# Reading the interface of a minibinder for Metho_2435

The target is UPF0201 protein Metho_2435 from Methanosarcinaceae, or possibly one domain of it: MIEVRISARVNPTETEEKVRTAVQSIFPTVDLIYNATDDTGLYGNVEGISDLGGLLHLHHLLREEEIIDTARTQFEVGMSRDAPFTSFRISKFVAFVGRLNFPAGEEPLGSIHITMSANSSFELQRLIEWLAPPTEKGKILFETDIEDVEIT

The starting design is a 72-residue minibinder: GLSPAEEKMKQKKLKELRKHLKIVRKGKKHYQRMIVENPGDRKAVEIYQFYVDNFQEQEEKVVAKIAEVEAL

Predicted starting complex, target first:
């Protein structure tokens, strides 16, 4: 079964509400909680856990923004060597304006961090294929169905 | 009058806020440089300008927050 973990730091000059909005622009159906991360009250984290359904809007945005090849690269680079999960980042500031961006480097105020975990490497490969299928000259070669991602 | 514990917390907050101010200023400078270094990539420049504008706002907010904590 697919599990999606999402987190984003809230810095002293950001608000929980704005960071929540940024995350929800990409993951609108994921319930998010806020946790303070230090004893000063200056820093916090917005966090959520979702099933596969939480990725539906990301699936849409990858096609709308035409960044499927970039996404596939990020999902593959983020793969764990030892366990069936991948981790990647999305720009928090760009997400706040409703756009999808995979940042090239460190973001000084942090990114949205996502980990997608599967029960097997085969399930993870099906997830990546569903989100970011192979392309040729910028065209998707085929689509797969969300119902086929979690087949045992 | 702040208690010794409250004064320690005040100084801890100021230390973290001043650290954050340095990070925000570095971030603004970084994305200003990215605009200069990538003048022909209009989509990238648009994104970098969003970062610059946001870091400008963040800088103003952290300066104001430092002043508030200093006044305690």
């Amino acid at each position: 079964m697919i599990e999606v973990r999402i987190s984003a730091r809230v810095n002293p000059t950001e608000t929980e509400e704005k960071v929540r909005t940024a995350v929800q622009s990409i993951f609108p159906t994921v319930d998010l909680i806020y946790n303070a991360t230090d004893d000063t009250g200056l820093y916090g984290n917005v966090e959520g856990i979702s099933d596969l359904g939480g990725l539906l809007h990301l699936h849409h945005l990858l096609r709308e923004e035409e960044i499927i090849d970039t996404a596939r690269t990020q999902f593959e680079v983020g793969m764990s060597r030892d366990a069936p999960f991948t981790s990647f980042r999305i720009s928090k500031f760009v997400a706040f304006v409703g756009r999808l961006n995979f940042p090239a480097g460190e973001e000084p105020l942090g990114s949205i961090h996502i980990t997608m975990s599967a029960n097997s490497s085969f399930e993870l490969q099906r997830l990546i294929e569903w989100l970011a299928p192979p392309t040729e000259k910028g065209k998707i070669l085929f689509e797969t169905d969300i119902e086929d991602v979690e087949i045992t | 009058g702040l208690s010794p514990a409250e004064e320690k917390m005040k100084q801890k907050k100021l230390k973290e806020l001043r650290k954050h101010l340095k990070i925000v200023r570095k971030g603004k400078k970084h994305y200003q440089r990215m605009i200069v270094e990538n003048p022909g990539d209009r989509k990238a420049v648009e994104i970098y300008q969003f970062y610059v504008d946001n870091f400008q706002e963040q800088e103003e907010k952290v300066v104001a927050k430092i002043a508030e904590v200093e006044a305690l």

Much of the site consists of target loops. The binder's first helix lies against Asn11 to Thr13 and Asp39 to Leu42. Its second helix meets target Thr13, the loop from Glu107 to Leu109, and the helical residue Phe93, with positively charged Lys18 and Arg99 nearby.

All structures and binding effects here are computed predictions, not experimental findings. Each trial makes substitutions in the working design, the best so far, and is compared with it.

## 1. H20Y

Would H20Y strengthen the binder's grip? Yes, predicted binding is much stronger, and this becomes the working design. Like histidine, Tyr20 on the first helix contacts target Asn11, Pro12 and Thr13 and hydrogen-bonds to Thr13. It also reaches target Leu109, which binder Gln58 releases. The larger ring probably fills the space between these loops better.

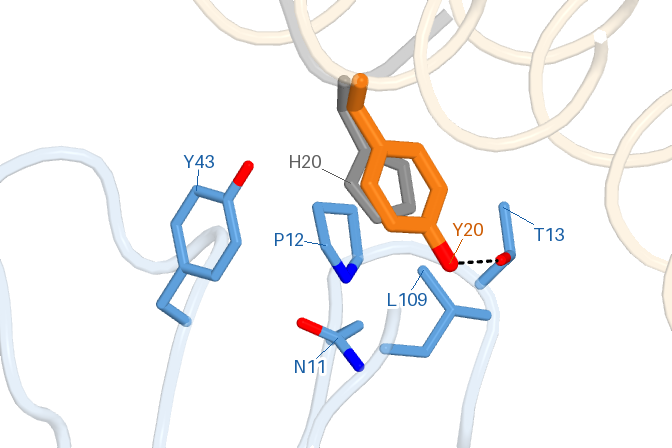
H20Y, with the old side chain gray, the new one orange, and target Asn11, Pro12, Thr13, Tyr43 and Leu109 blue. In every panel, a dashed line is a polar contact in that particular model; the description keeps to bonds found in a majority of the models.

## 2. G27Y, E46R and Y51M

Is the variant with G27Y, E46R and Y51M the better binder? No, it is predicted to be far worse. Tyr27 rests against target Pro108, but Arg46 gives up the salt bridge to target Arg99, and Met51 loses the hydrogen bonds to target Ser91 and Glu107. These polar losses may matter, though no single substitution can be blamed.

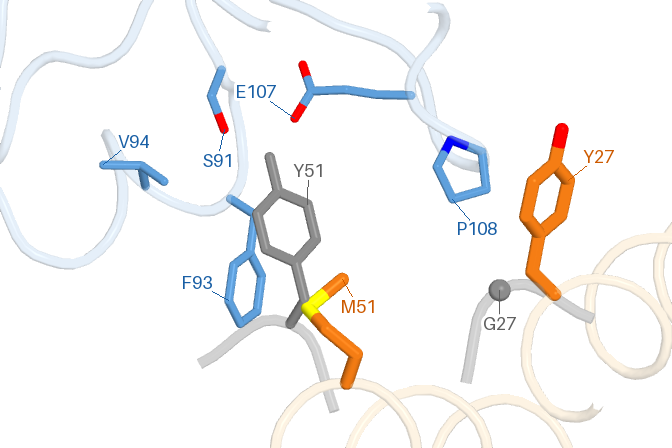
Y51M and G27Y near target Ser91, Phe93, Glu107 and Pro108.

## 3. F55Y

Which way does F55Y shift affinity? Downward, according to the prediction. Either ring at this second-helix position touches target Phe93, Pro108 and Leu109, but binder Gln58 now sits less closely against target Thr13. The added hydroxyl may be poorly suited to such a nonpolar patch.

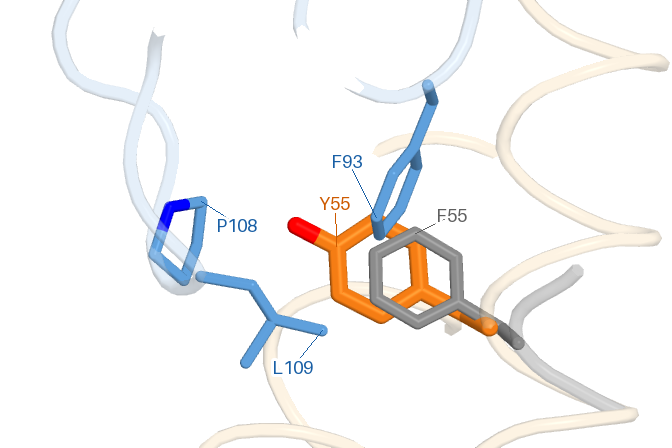
F55Y beside target Phe93, Pro108 and Leu109.

## 4. E46K, V62I and K65W

Do E46K, V62I and K65W make the binder stronger, weaker or no different? Much weaker, as modelled. Ile62 stays on target Thr13, and Trp65 gains contact with target Pro12 and Leu42. However, the charge reversal at 46 removes the Arg99 salt bridge, and binder Glu57 loses its bridge to target Lys18. The added nonpolar contact apparently cannot compensate.

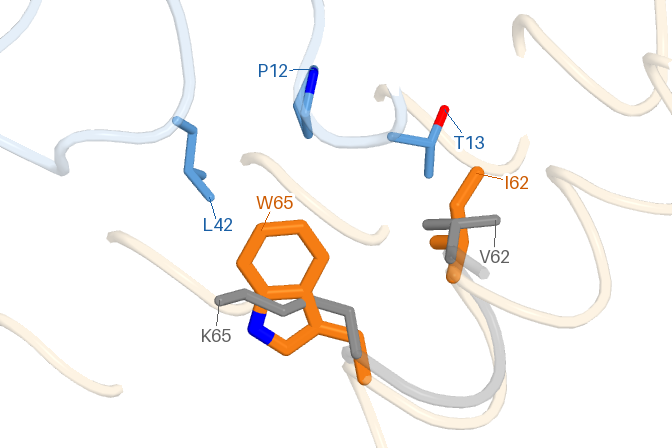
K65W and V62I with target Pro12, Thr13 and Leu42.

## 5. K61R

Would K61R tighten the grip? No, predicted binding stays roughly where it was. Arginine leans on target Thr13 as lysine does, and its positive charge, close to target Lys18, offers no new attraction.

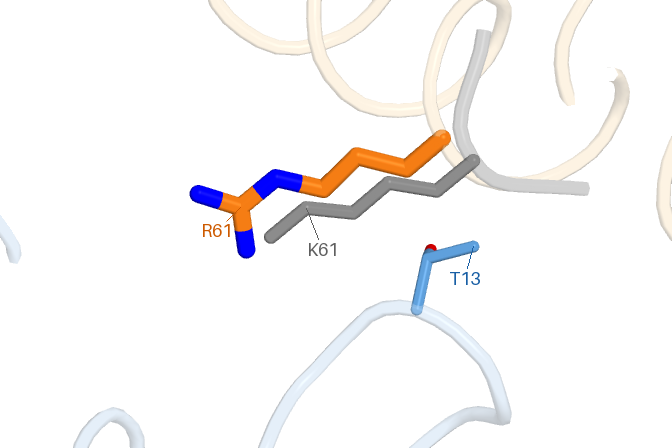
K61R next to target Thr13.

## 6. K13I

Is the K13I variant the better binder? No, it is predicted to be comparable. Both side chains lie against target Thr40 and Leu42, suggesting that lysine's hydrocarbon stem already supplies what isoleucine offers.

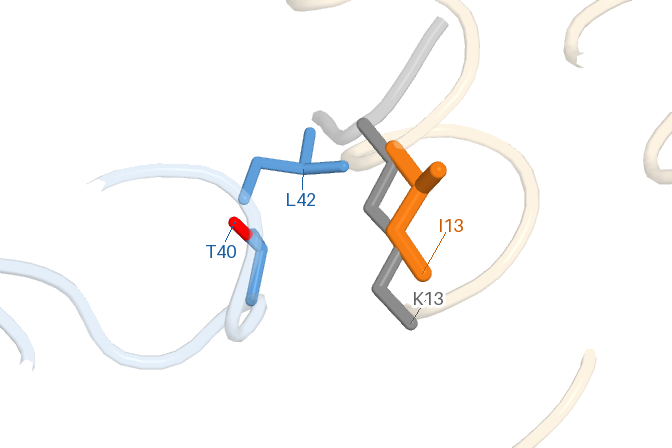
K13I with target Thr40 and Leu42.

## 7. F55I

In which direction does F55I move affinity? Neither; computed affinity is about the same. Ile55 keeps target Phe93 and Pro108 but leaves Leu109, and the salt bridges from binder Glu46 and Glu57 disappear. New contacts from binder Tyr31 to Pro108 and Gln58 to Leu109 may offset these losses.

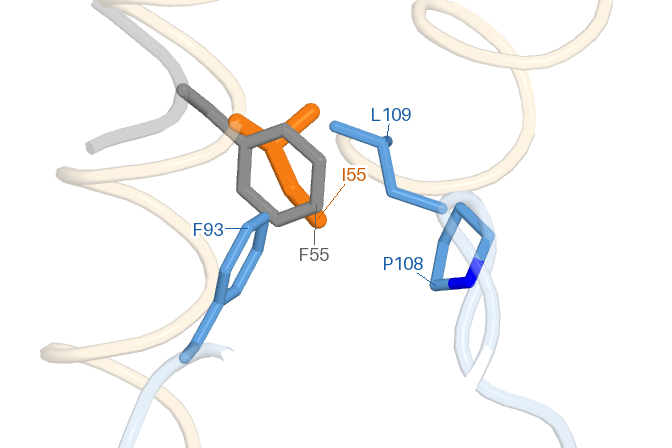
F55I among target Phe93, Pro108 and Leu109.

## 8. E16I, Y20F and Y51A

Where do E16I, Y20F and Y51A together belong: stronger, weaker or unchanged? The prediction is weaker. Ile16 settles against target Thr40, Leu42 and Tyr43, while Phe20 keeps the ring contacts without the hydrogen bond. Ala51 cannot bond to target Ser91 or Glu107, and the bridges to target Arg99 and Lys18 vanish. Shortening residue 51 is a plausible cause, but is not isolated here.

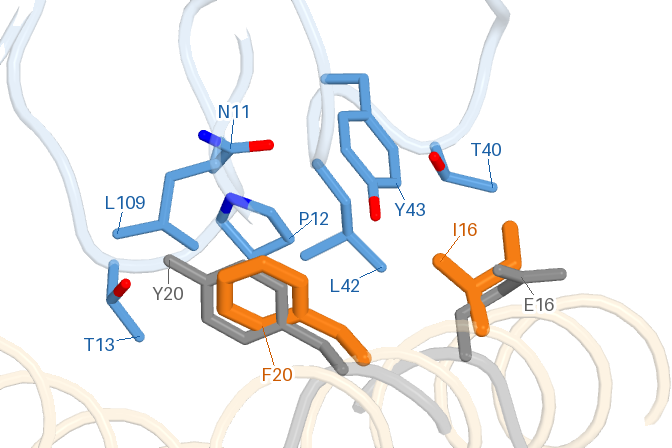
Y20F and E16I near target Pro12, Thr13, Leu42 and Tyr43.

## 9. M9E, E16D and Y20E

Would M9E, E16D and Y20E strengthen the hold? No, they greatly weaken predicted binding. The binder cannot be placed reliably, so its new contacts are unknown. Acids replace Met9, which lay against target Asp39 and Thr40, and the Tyr20 ring; charge repulsion and lost nonpolar surface could both contribute.

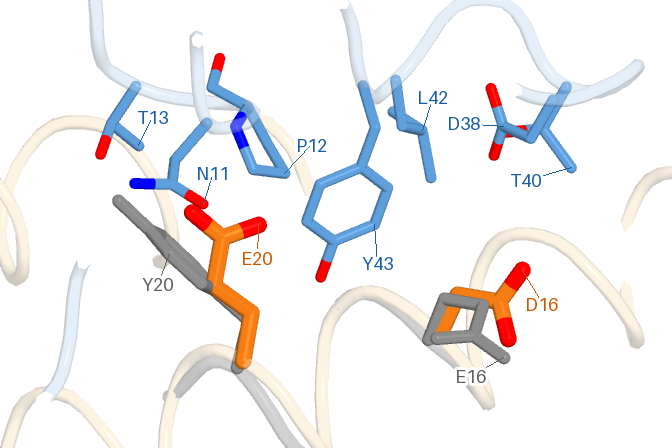
Y20E and E16D, laid onto the earlier design's pose, near target Pro12, Thr13, Asp38 and Leu42.

## 10. M9Q

Does M9Q give a better binder? No, it is predicted to be much worse. Gln9 trades methionine's snug contact with target Asp39 and Thr40 for a hydrogen bond to the Asp39 backbone, and binder Glu57 loses its salt bridge. Nonpolar contact seems more valuable here than a bond that must compete with water.

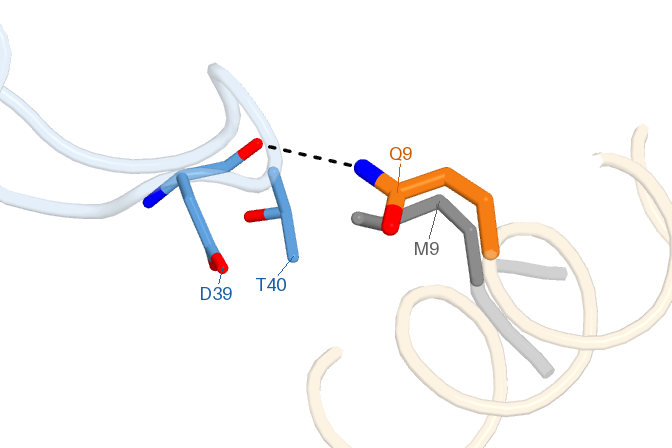
M9Q beside target Asp39 and Thr40.

## 11. E16F

Which way does E16F push affinity? Sharply downward, as computed. Glu16 only grazes target Leu42 and Tyr43, whereas Phe16 presses against Thr40 and Leu42. Yet binder Glu46 and Glu57 both lose their salt bridges, so the bulky ring may disturb how the other helix sits.

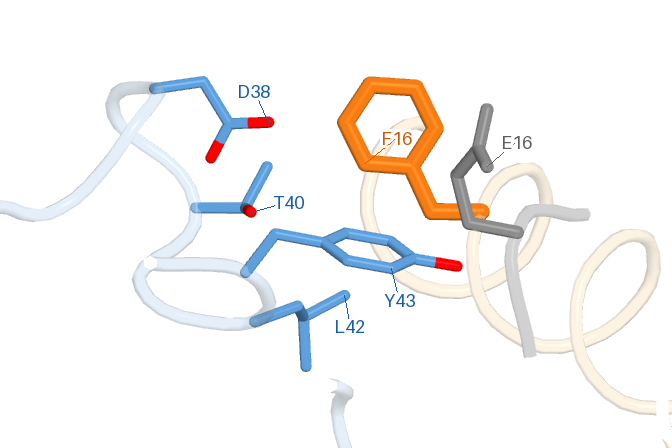
E16F with target Asp38, Thr40, Leu42 and Tyr43.

## 12. V62S

Is V62S a stronger binder, a weaker one or neither? It is predicted to be stronger, and V62S joins H20Y in the working design. Valine rests on target Thr13, while serine hardly reaches it. The contacts alone do not explain the gain.

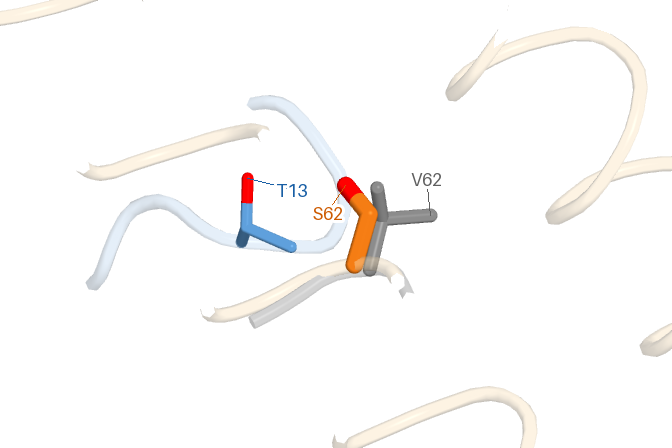
V62S near target Thr13.

## 13. Y20M, E46D and E57Y

Would Y20M, E46D and E57Y improve the grip? No, modelled binding is far weaker, with no dependable placement on the target. Together they remove the ring beside target Pro12, shorten the acid paired with Arg99 and remove the acid paired with Lys18. Their effects cannot be separated.

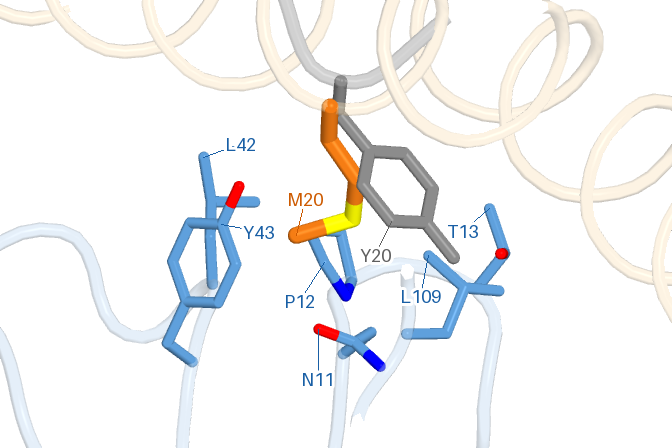
Y20M, laid onto the earlier design's pose, with target Asn11, Pro12, Thr13 and Leu109.

## 14. E16F, Q58T and S62G

Is the variant with E16F, Q58T and S62G better? No, its predicted binding is far worse. Phe16 again meets target Thr40 and Leu42, and the bridge to Arg99 again disappears. The shorter Thr58 loses glutamine's hydrogen bond to target Thr13, which Gly62 only skims. E16F was costly alone in trial 11 and probably contributes.

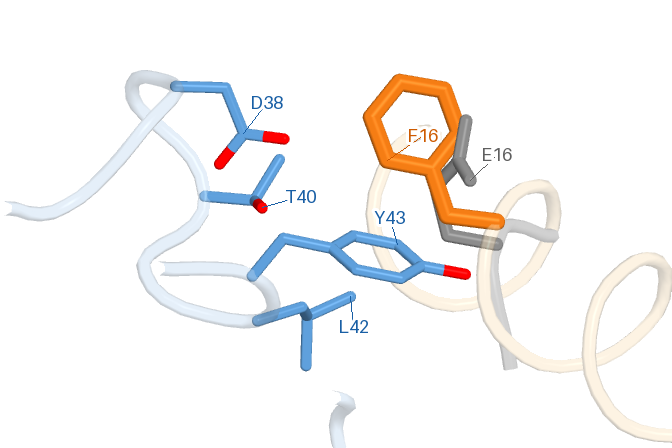
E16F alongside target Asp38, Thr40, Leu42 and Tyr43.

## 15. E57Q

In which direction does E57Q shift affinity? Predicted affinity drops steeply, and the bound arrangement becomes uncertain. Glutamine has nearly glutamate's shape but lacks the charge that pairs with target Lys18. That charge appears important, although trial 7, which keeps Glu57, tolerates losing the direct bridge.

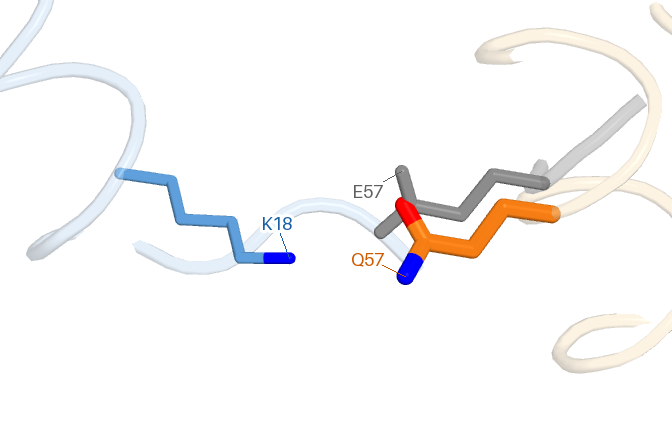
E57Q with target Lys18.

## 16. Y51R

Does Y51R leave the binder stronger, weaker or unchanged? Much weaker, by prediction. Tyr51 lies against target Phe93 and hydrogen-bonds to Ser91 and Glu107, while Arg51 finds no lasting partner. The binder shifts, losing contacts at target Val94, Arg99 and Leu109. This spot seems to need a ring with a polar tip, which methionine and alanine also lack.

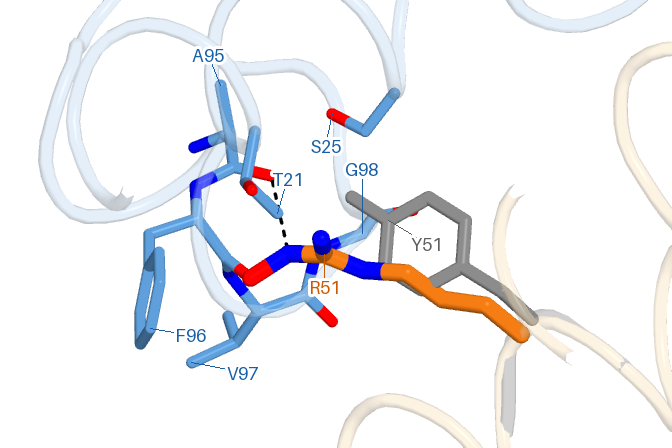
Y51R, with the old binder laid onto the new pose, near target Ala95, Phe96, Val97 and Gly98.

## 17. E16V, F50I and F55L

Would E16V, F50I and F55L strengthen the grip? Yes, predicted binding improves, and all three enter the working design. Val16 sits against target Leu42 and Tyr43, which glutamate only brushed. Ile50 adds target Phe93 and Val94 to the existing Val97 contact, and Leu55 retains Phe93, Pro108 and Leu109. Binder Tyr31 and Gln58 also pick up Pro108 and Leu109, respectively. Compact nonpolar side chains may fit these surfaces better, but the credit belongs to the set.

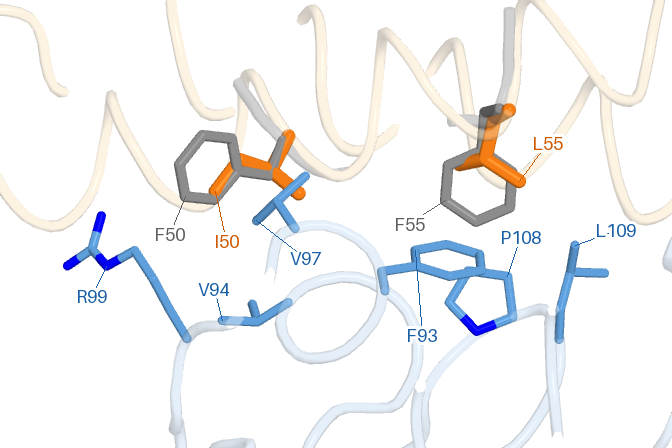
F55L and F50I with target Phe93, Val94, Val97, Pro108 and Leu109.

## 18. Y20F

Is the Y20F variant the better binder? No, it is predicted to be comparable, so Tyr20 stays. Phe20 loses the hydrogen bond to target Thr13 but still touches Asn11, Pro12, Thr13 and Leu109. The ring therefore seems to matter more than the hydroxyl.

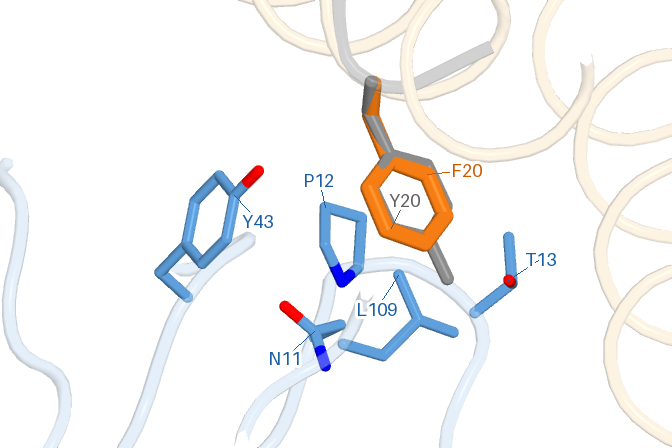
Y20F beside target Asn11, Pro12, Thr13 and Leu109.

## What the predictions favor

The best design overall carries E16V, H20Y, F50I, F55L and V62S and is predicted to bind far better than the start: GLSPAEEKMKQKKLKVLRKYLKIVRKGKKHYQRMIVENPGDRKAVEIYQIYVDNLQEQEEKSVAKIAEVEAL

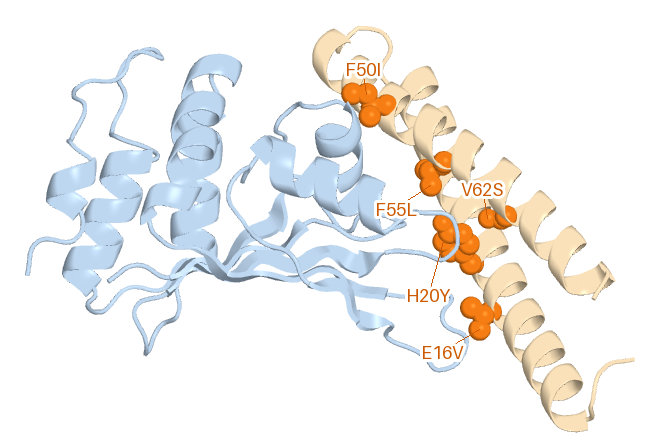
The final complex, with the target pale blue, the binder pale orange and side chains that differ from the start as orange spheres.

On the binder's first helix, the predictions favor tyrosine or phenylalanine at 20, spanning target Pro12, Thr13 and Leu109, and methionine at 9 against target Thr40. Valine at 16 is accommodated beside target Leu42 and Tyr43.

On the second helix, they favor Tyr51 for its ring against target Phe93 and its hydrogen bonds to Ser91 and Glu107. Medium-sized nonpolar residues at 50 and 55 suit the surrounding patch, and serine is preferred to valine at 62. Glu57 complements target Lys18, and Glu46 complements target Arg99, though position 46 is never changed alone.

The changes to avoid are removing the charge at 57, replacing Tyr51, and placing glutamine at 9, phenylalanine at 16 or tyrosine at 55. Extra local contact is no assurance of better predicted binding when interactions elsewhere are lost.